# Fitting a nanobody to a DUF493 protein

The surface this nanobody covers is mostly helical, with greasy valine, isoleucine and leucine side chains set among charged ones, many of them acidic. It belongs to a DUF493 domain-containing protein from Bradymonadales, and the sequence may represent just one domain.

Target: MTERSSLLDKLKAVHEFPGSYVFKVIGTNSPEFISRVVQAAVIVLGEPSEISISTRESSGGKHLSVTLTVEVHEAEAVLDIYELLRVVEGVRFLL

Starting nanobody: QVQLQESGGGLVQAGGSLRLSCAASGNISGVRLLGWYRQAPGKEREFVAAILKSGRSLYADSVKGRFTISRDNAKNTVYLQMNSLKPEDTAVYYCASTGRRYWGQGTQVTVSS

Every structure and outcome here comes from computation, with nothing measured at the bench. Residues are numbered sequentially along each chain, not by an antibody scheme, and the nanobody's binding loops are CDR1, CDR2 and CDR3. Mutations are always in the nanobody, and each candidate is built from, and compared with, the best design so far. At first that is the starting sequence, which has no reliably predicted position on the target.

## CDR2 and the neighboring loops

What do Arg56Ser and Ser57Ala do in CDR2?

Result: The predicted effect is about neutral, and neither is kept. The loop loses a long, positive side chain and has Ser57 trimmed, but the nanobody's placement remains uncertain.

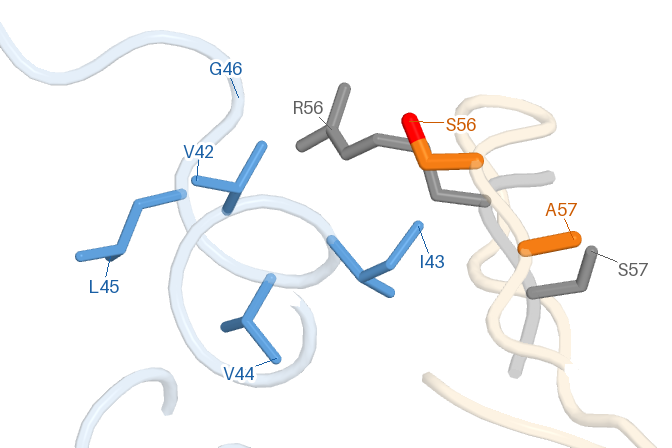
Arg56Ser and Ser57Ala with target residues Val42 to Gly46, showing old side chains in gray, new ones in orange and the target in blue. Only one of the repeated predictions is pictured each time, with dashes for its possible hydrogen bonds; the discussion ignores those that don't recur across predictions.

How about Arg32Met in CDR1 with Leu52Tyr in CDR2?

Result: This candidate underperforms in silico and is dropped. It removes a charge from one loop and adds an aromatic ring to another. Neither version docks convincingly, so contacts cannot explain the difference.

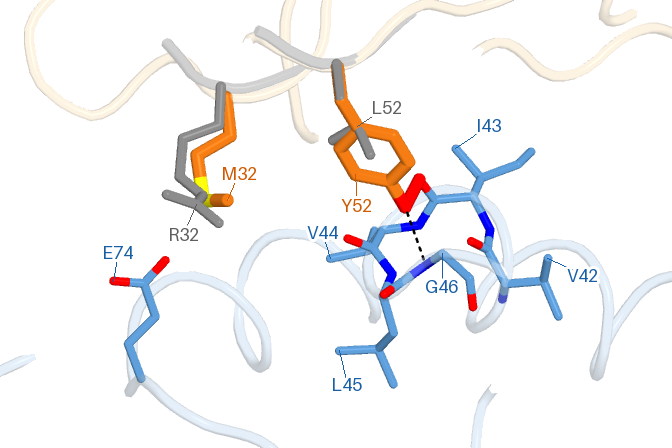
Arg32Met and Leu52Tyr with target Val42 to Gly46 and Glu74, the old binder overlaid on the new pose.

What happens with Leu33Gln in CDR1 and Arg56Leu in CDR2?

Result: The modelled interaction gets weaker, so both are discarded. Position 33 turns polar while 56 turns hydrophobic, and there is no dependable structure to show which matters.

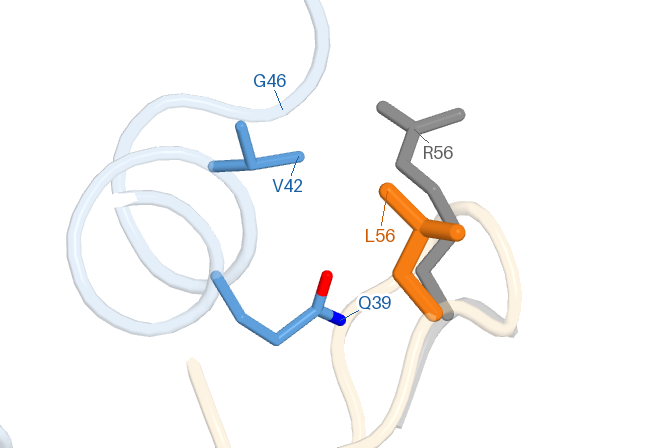
Arg56Leu with target Gln39, Val42 and Gly46, the old binder overlaid on the new pose.

What if Arg56Ala is paired with Thr98Ala in CDR3?

Result: Little changes in silico, and the starting design stays. Both side chains shrink to a methyl group, and the binding position is still unresolved.

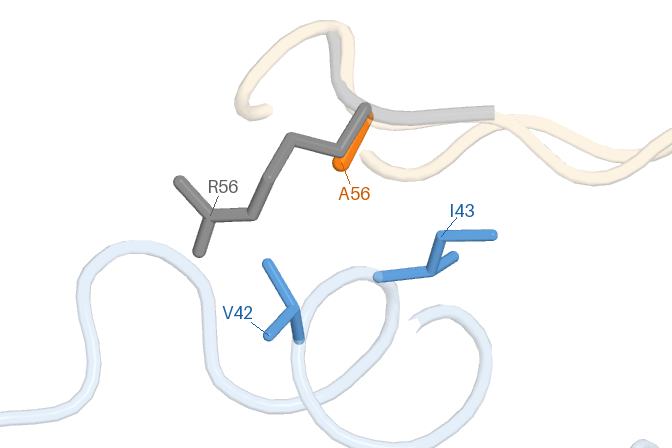
Arg56Ala with target Val42 and Ile43, the old binder overlaid on the new pose.

How does CDR2 respond to Arg56Met and Ser57Tyr?

Result: The pair brings a predicted loss and is set aside. Methionine and tyrosine offer more nonpolar surface, but no trustworthy interface forms around them.

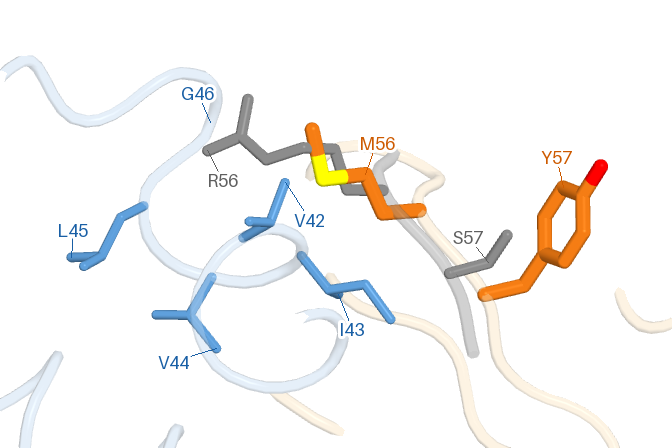
Arg56Met and Ser57Tyr with target residues Val42 to Gly46.

What comes of Leu52Phe in CDR2 with Arg100His in CDR3?

Result: The predicted effect is negative, and neither stays. This is another ring at 52, now alongside a reduced positive charge, and placement is too uncertain to single out either.

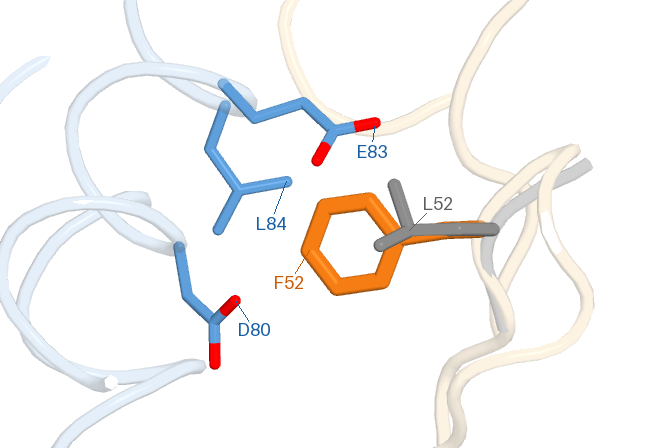
Leu52Phe with target Asp80, Glu83 and Leu84, the old binder overlaid on the new pose.

How do Val31Ile in CDR1 and Leu52Gly in CDR2 fare?

Result: They perform about as well in silico as the starting design, which is retained. Adding a carbon at 31 and removing the side chain at 52 leaves the docking unsettled.

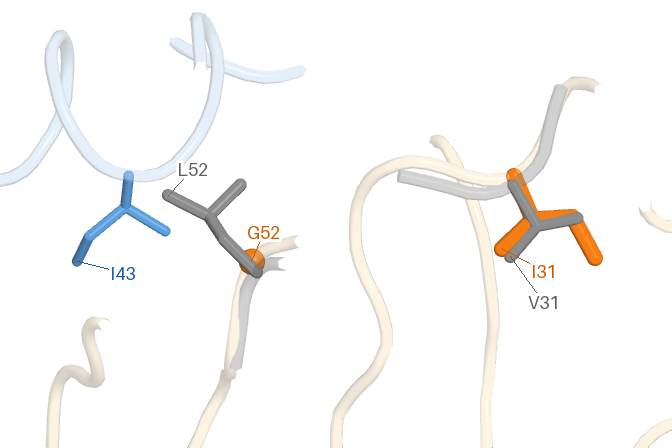
Val31Ile and Leu52Gly with target Ile43, the old binder overlaid on the new pose.

What about Arg56Lys and Ser57Trp in CDR2?

Result: This combination underperforms in silico and is left behind. Lysine preserves the charge while tryptophan adds considerable bulk. As with Ser57Tyr, the large ring may be unwelcome, but there are no reliable contacts to confirm it.

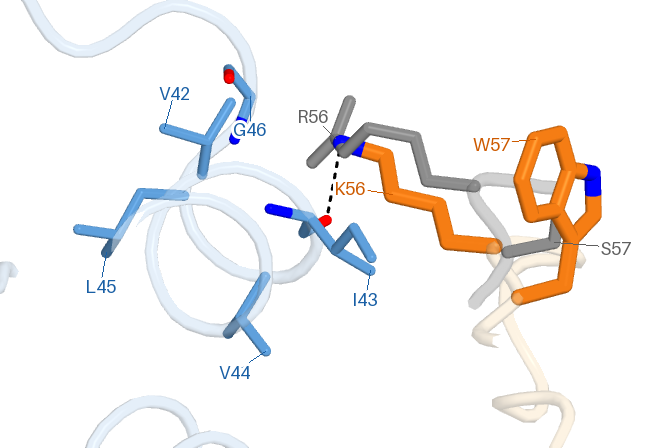
Arg56Lys and Ser57Trp with target residues Val42 to Gly46.

What follows from Leu34Met, at the end of CDR1, together with Leu52Gly?

Result: The modelled interaction gets stronger, and both mutations enter the best design so far. The nanobody now adopts a well-defined position, with Gly52 just grazing the target's Ile43 and Met34 making no consistent contact with the target.

Removing the leucine at 52 may let CDR2 approach the helix, while methionine could adjust the nanobody's own packing. Leu52Gly gave no predicted gain alongside Val31Ile, however, and Leu34Met is untested alone, so the credit belongs to the pair.

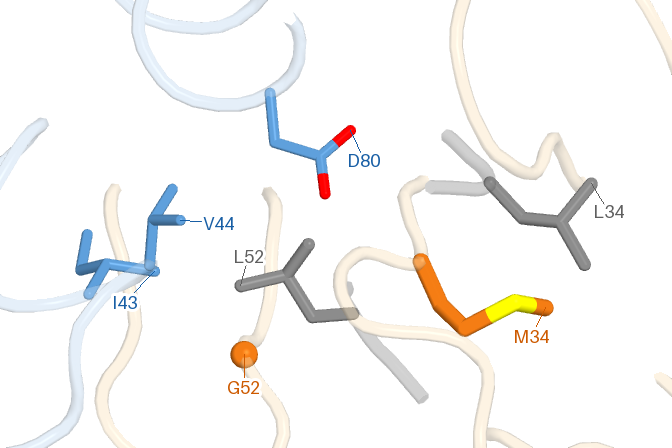
Leu34Met and Leu52Gly with target Ile43, Val44 and Asp80.

## The loops facing Ile43 and Asp80

What is the effect of Arg32His in CDR1 and Leu58Ile in CDR2?

Result: A predicted loss rules them out. In the best design so far, Arg32 forms salt bridges with the target's Glu74 and Asp80 and lies against Val44, Glu76 and Ala77, despite the like charge of the target's nearby Arg4. The nanobody's Leu58 rests on Ile43.

With the mutations, the pose becomes uncertain. Histidine is shorter and mostly uncharged, so it probably cannot bridge the two acids, though isoleucine's different branching may also contribute.

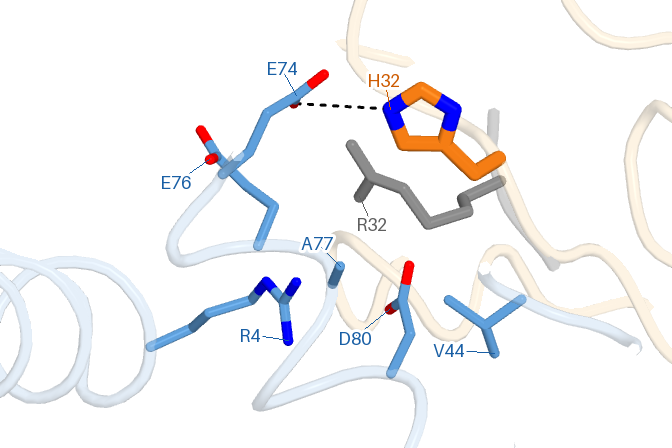
Arg32His with target Arg4, Val44, Glu74, Glu76, Ala77 and Asp80.

How do Gly52Arg and Arg56Leu play out in CDR2?

Result: The modelled interaction gets much weaker, and both are rejected. Gly52 had skimmed the target's Ile43, with Arg56 lying against Val42 and Ile43, but the candidate has no clear binding position. A long, charged side chain at 52 may crowd this hydrophobic patch, and leucine lacks arginine's reach at 56.

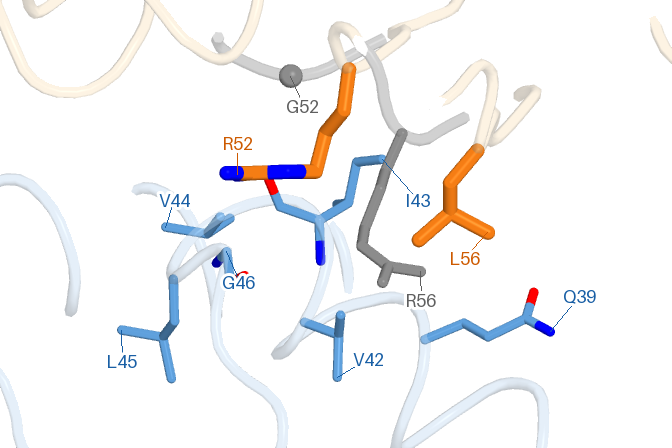
Gly52Arg and Arg56Leu with target Gln39 and Val42 to Gly46.

What do Gly52Ile in CDR2 and Gly99Lys in CDR3 bring?

Result: Their predicted effect is negative, so both glycines stay. Gly52 lightly touches the target's Ile43, and Gly99 its Glu83. Isoleucine and lysine look like chemical matches for those partners, yet the defined pose disappears. One or both sites may lack room, or need glycine's backbone flexibility.

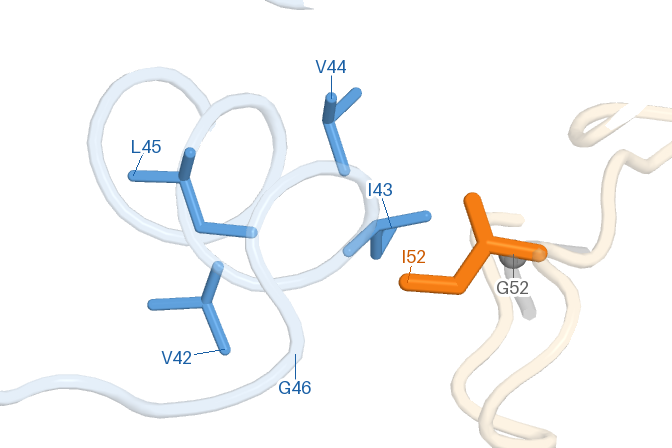
Gly52Ile with target Val42 to Gly46, the variant overlaid on the earlier design's pose.

What happens when Leu33Trp in CDR1 joins Thr98Ser in CDR3?

Result: This candidate outperforms the best design so far by a wide margin in silico, and both mutations carry forward. Leu33 had only packed against the target's Leu84. Trp33 keeps that contact, leans on Glu83, and hydrogen bonds to both Glu83 and the backbone of Asp80. Position 98 trades threonine's contact with the target's Arg4 for serine's with Asp80.

Elsewhere, the backbones of the nanobody's Ser57 and Gly99 gain hydrogen bonds to the target's Gln39 and Glu83, respectively, and Leu58 now meets Arg36. Tryptophan's broad ring and polar NH plausibly suit this boundary between greasy and acidic residues. The smaller serine may also help the nanobody settle, and the two effects cannot be separated.

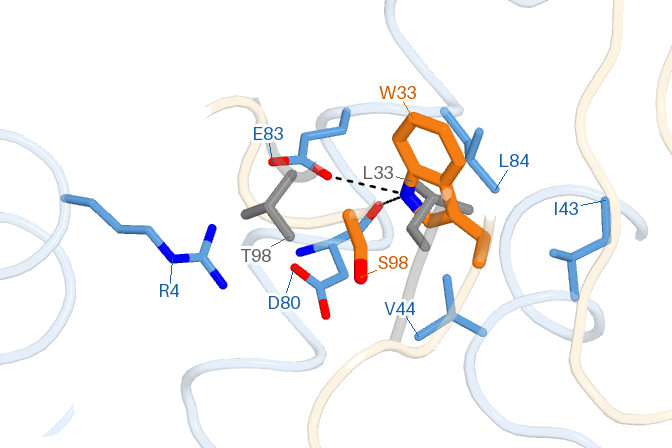
Leu33Trp and Thr98Ser with target Arg4, Ile43, Val44, Asp80, Glu83 and Leu84.

## CDR2 along the Gln39 helix

How does the loop take Gly52Asn and Ser57Glu?

Result: The predicted loss is large, and neither is adopted. Gly52 sat at the edge of the target's Ile43, and Ser57's backbone bonded to Gln39, but now the nanobody cannot be placed reliably. Glutamate could in principle keep that backbone bond, so crowding at 52 or extra negative charge near an acidic target seems a likelier cause.

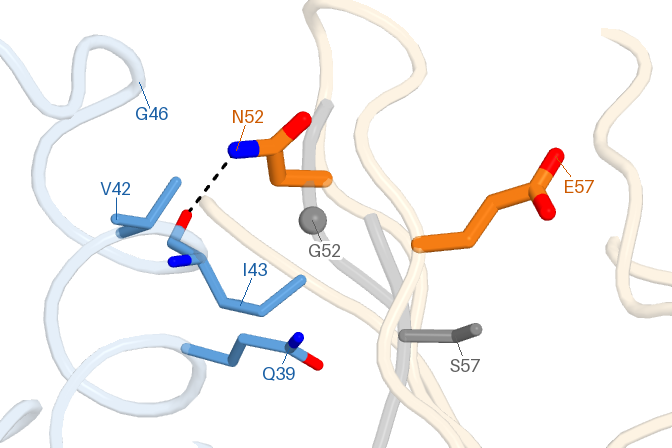
Gly52Asn and Ser57Glu with target Gln39, Val42, Ile43 and Gly46.

What about Ile51Thr in CDR2 with Arg101Asn in CDR3?

Result: The predicted effect is positive, and both join the best design so far. Position 51 only brushes the target's Ile43 before and after, while neither residue at 101 holds a lasting contact with the target. The contacts do not explain this gain, which might reflect loop shape or overall charge.

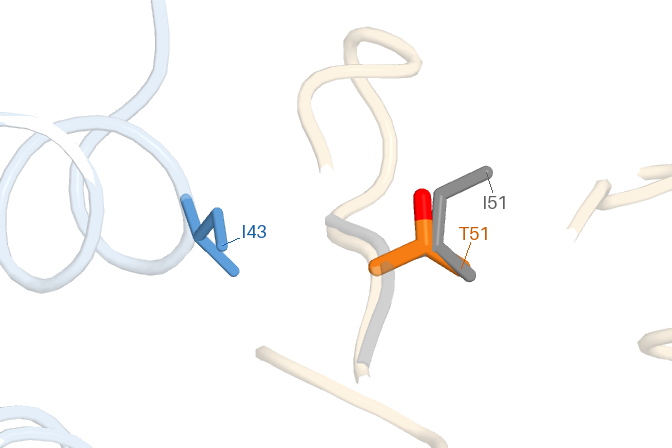
Ile51Thr with target Ile43.

What do Gly52Gln and Leu58Gly do to CDR2?

Result: The candidate underperforms badly in silico and is discarded. Gly52's light touch on the target's Ile43 and Leu58's packing against Arg36 give way to an uncertain pose. Glycine leaves no side chain to pack at 58, and glutamine adds bulk at 52, so either could be responsible.

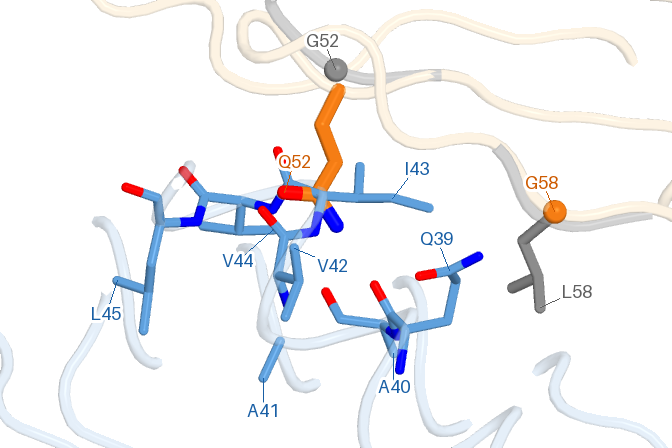
Gly52Gln and Leu58Gly with target Gln39 to Leu45, the variant overlaid on the earlier design's pose.

## The whole interface

The best design overall carries Leu33Trp, Leu34Met, Ile51Thr, Leu52Gly, Thr98Ser and Arg101Asn. It far outperforms the start in silico, and its interface is predicted with confidence.

Final nanobody: QVQLQESGGGLVQAGGSLRLSCAASGNISGVRWMGWYRQAPGKEREFVAATGKSGRSLYADSVKGRFTISRDNAKNTVYLQMNSLKPEDTAVYYCASSGRNYWGQGTQVTVSS

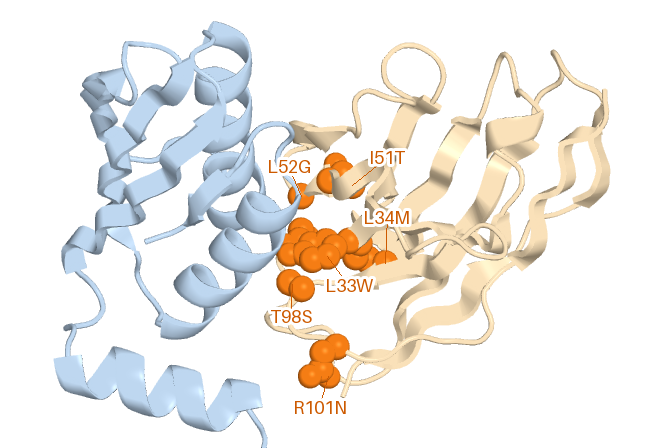
The final complex, with the target in pale blue, the nanobody in pale orange and side chains that differ from the start as orange spheres.

So what does this target want? Around its acidic patch, the predictions favor a long, positive side chain at nanobody position 32, reaching Glu74 and Asp80. Next door, they favor tryptophan at 33 to cover Leu84 and hydrogen bond to Asp80 and Glu83. Small CDR3 residues complete this region, with Ser98 against the target's Asp80 and Gly99's backbone bonded to its Glu83.

In CDR2, the modelled interface uses Arg56 to lie along the target's Gln39 and Val42 and form a salt bridge with Glu47. Ser57 offers its backbone to Gln39, and Leu58 packs against Arg36. The nanobody's framework also contributes, though it was never varied. Its Tyr37 and Phe47 cover the target's Val87, while its Asp61 pairs with Arg36 and makes a backbone hydrogen bond to Glu89 despite their like charges.

The predictions favor glycine at 52, with Met34 present, since every candidate that put a new side chain there fared worse. They also argue against histidine at 32, bulky or acidic residues at 57, lysine at 99 and removing the side chain at 58. Every mutation was tried with a partner, so these remain inferences about each position.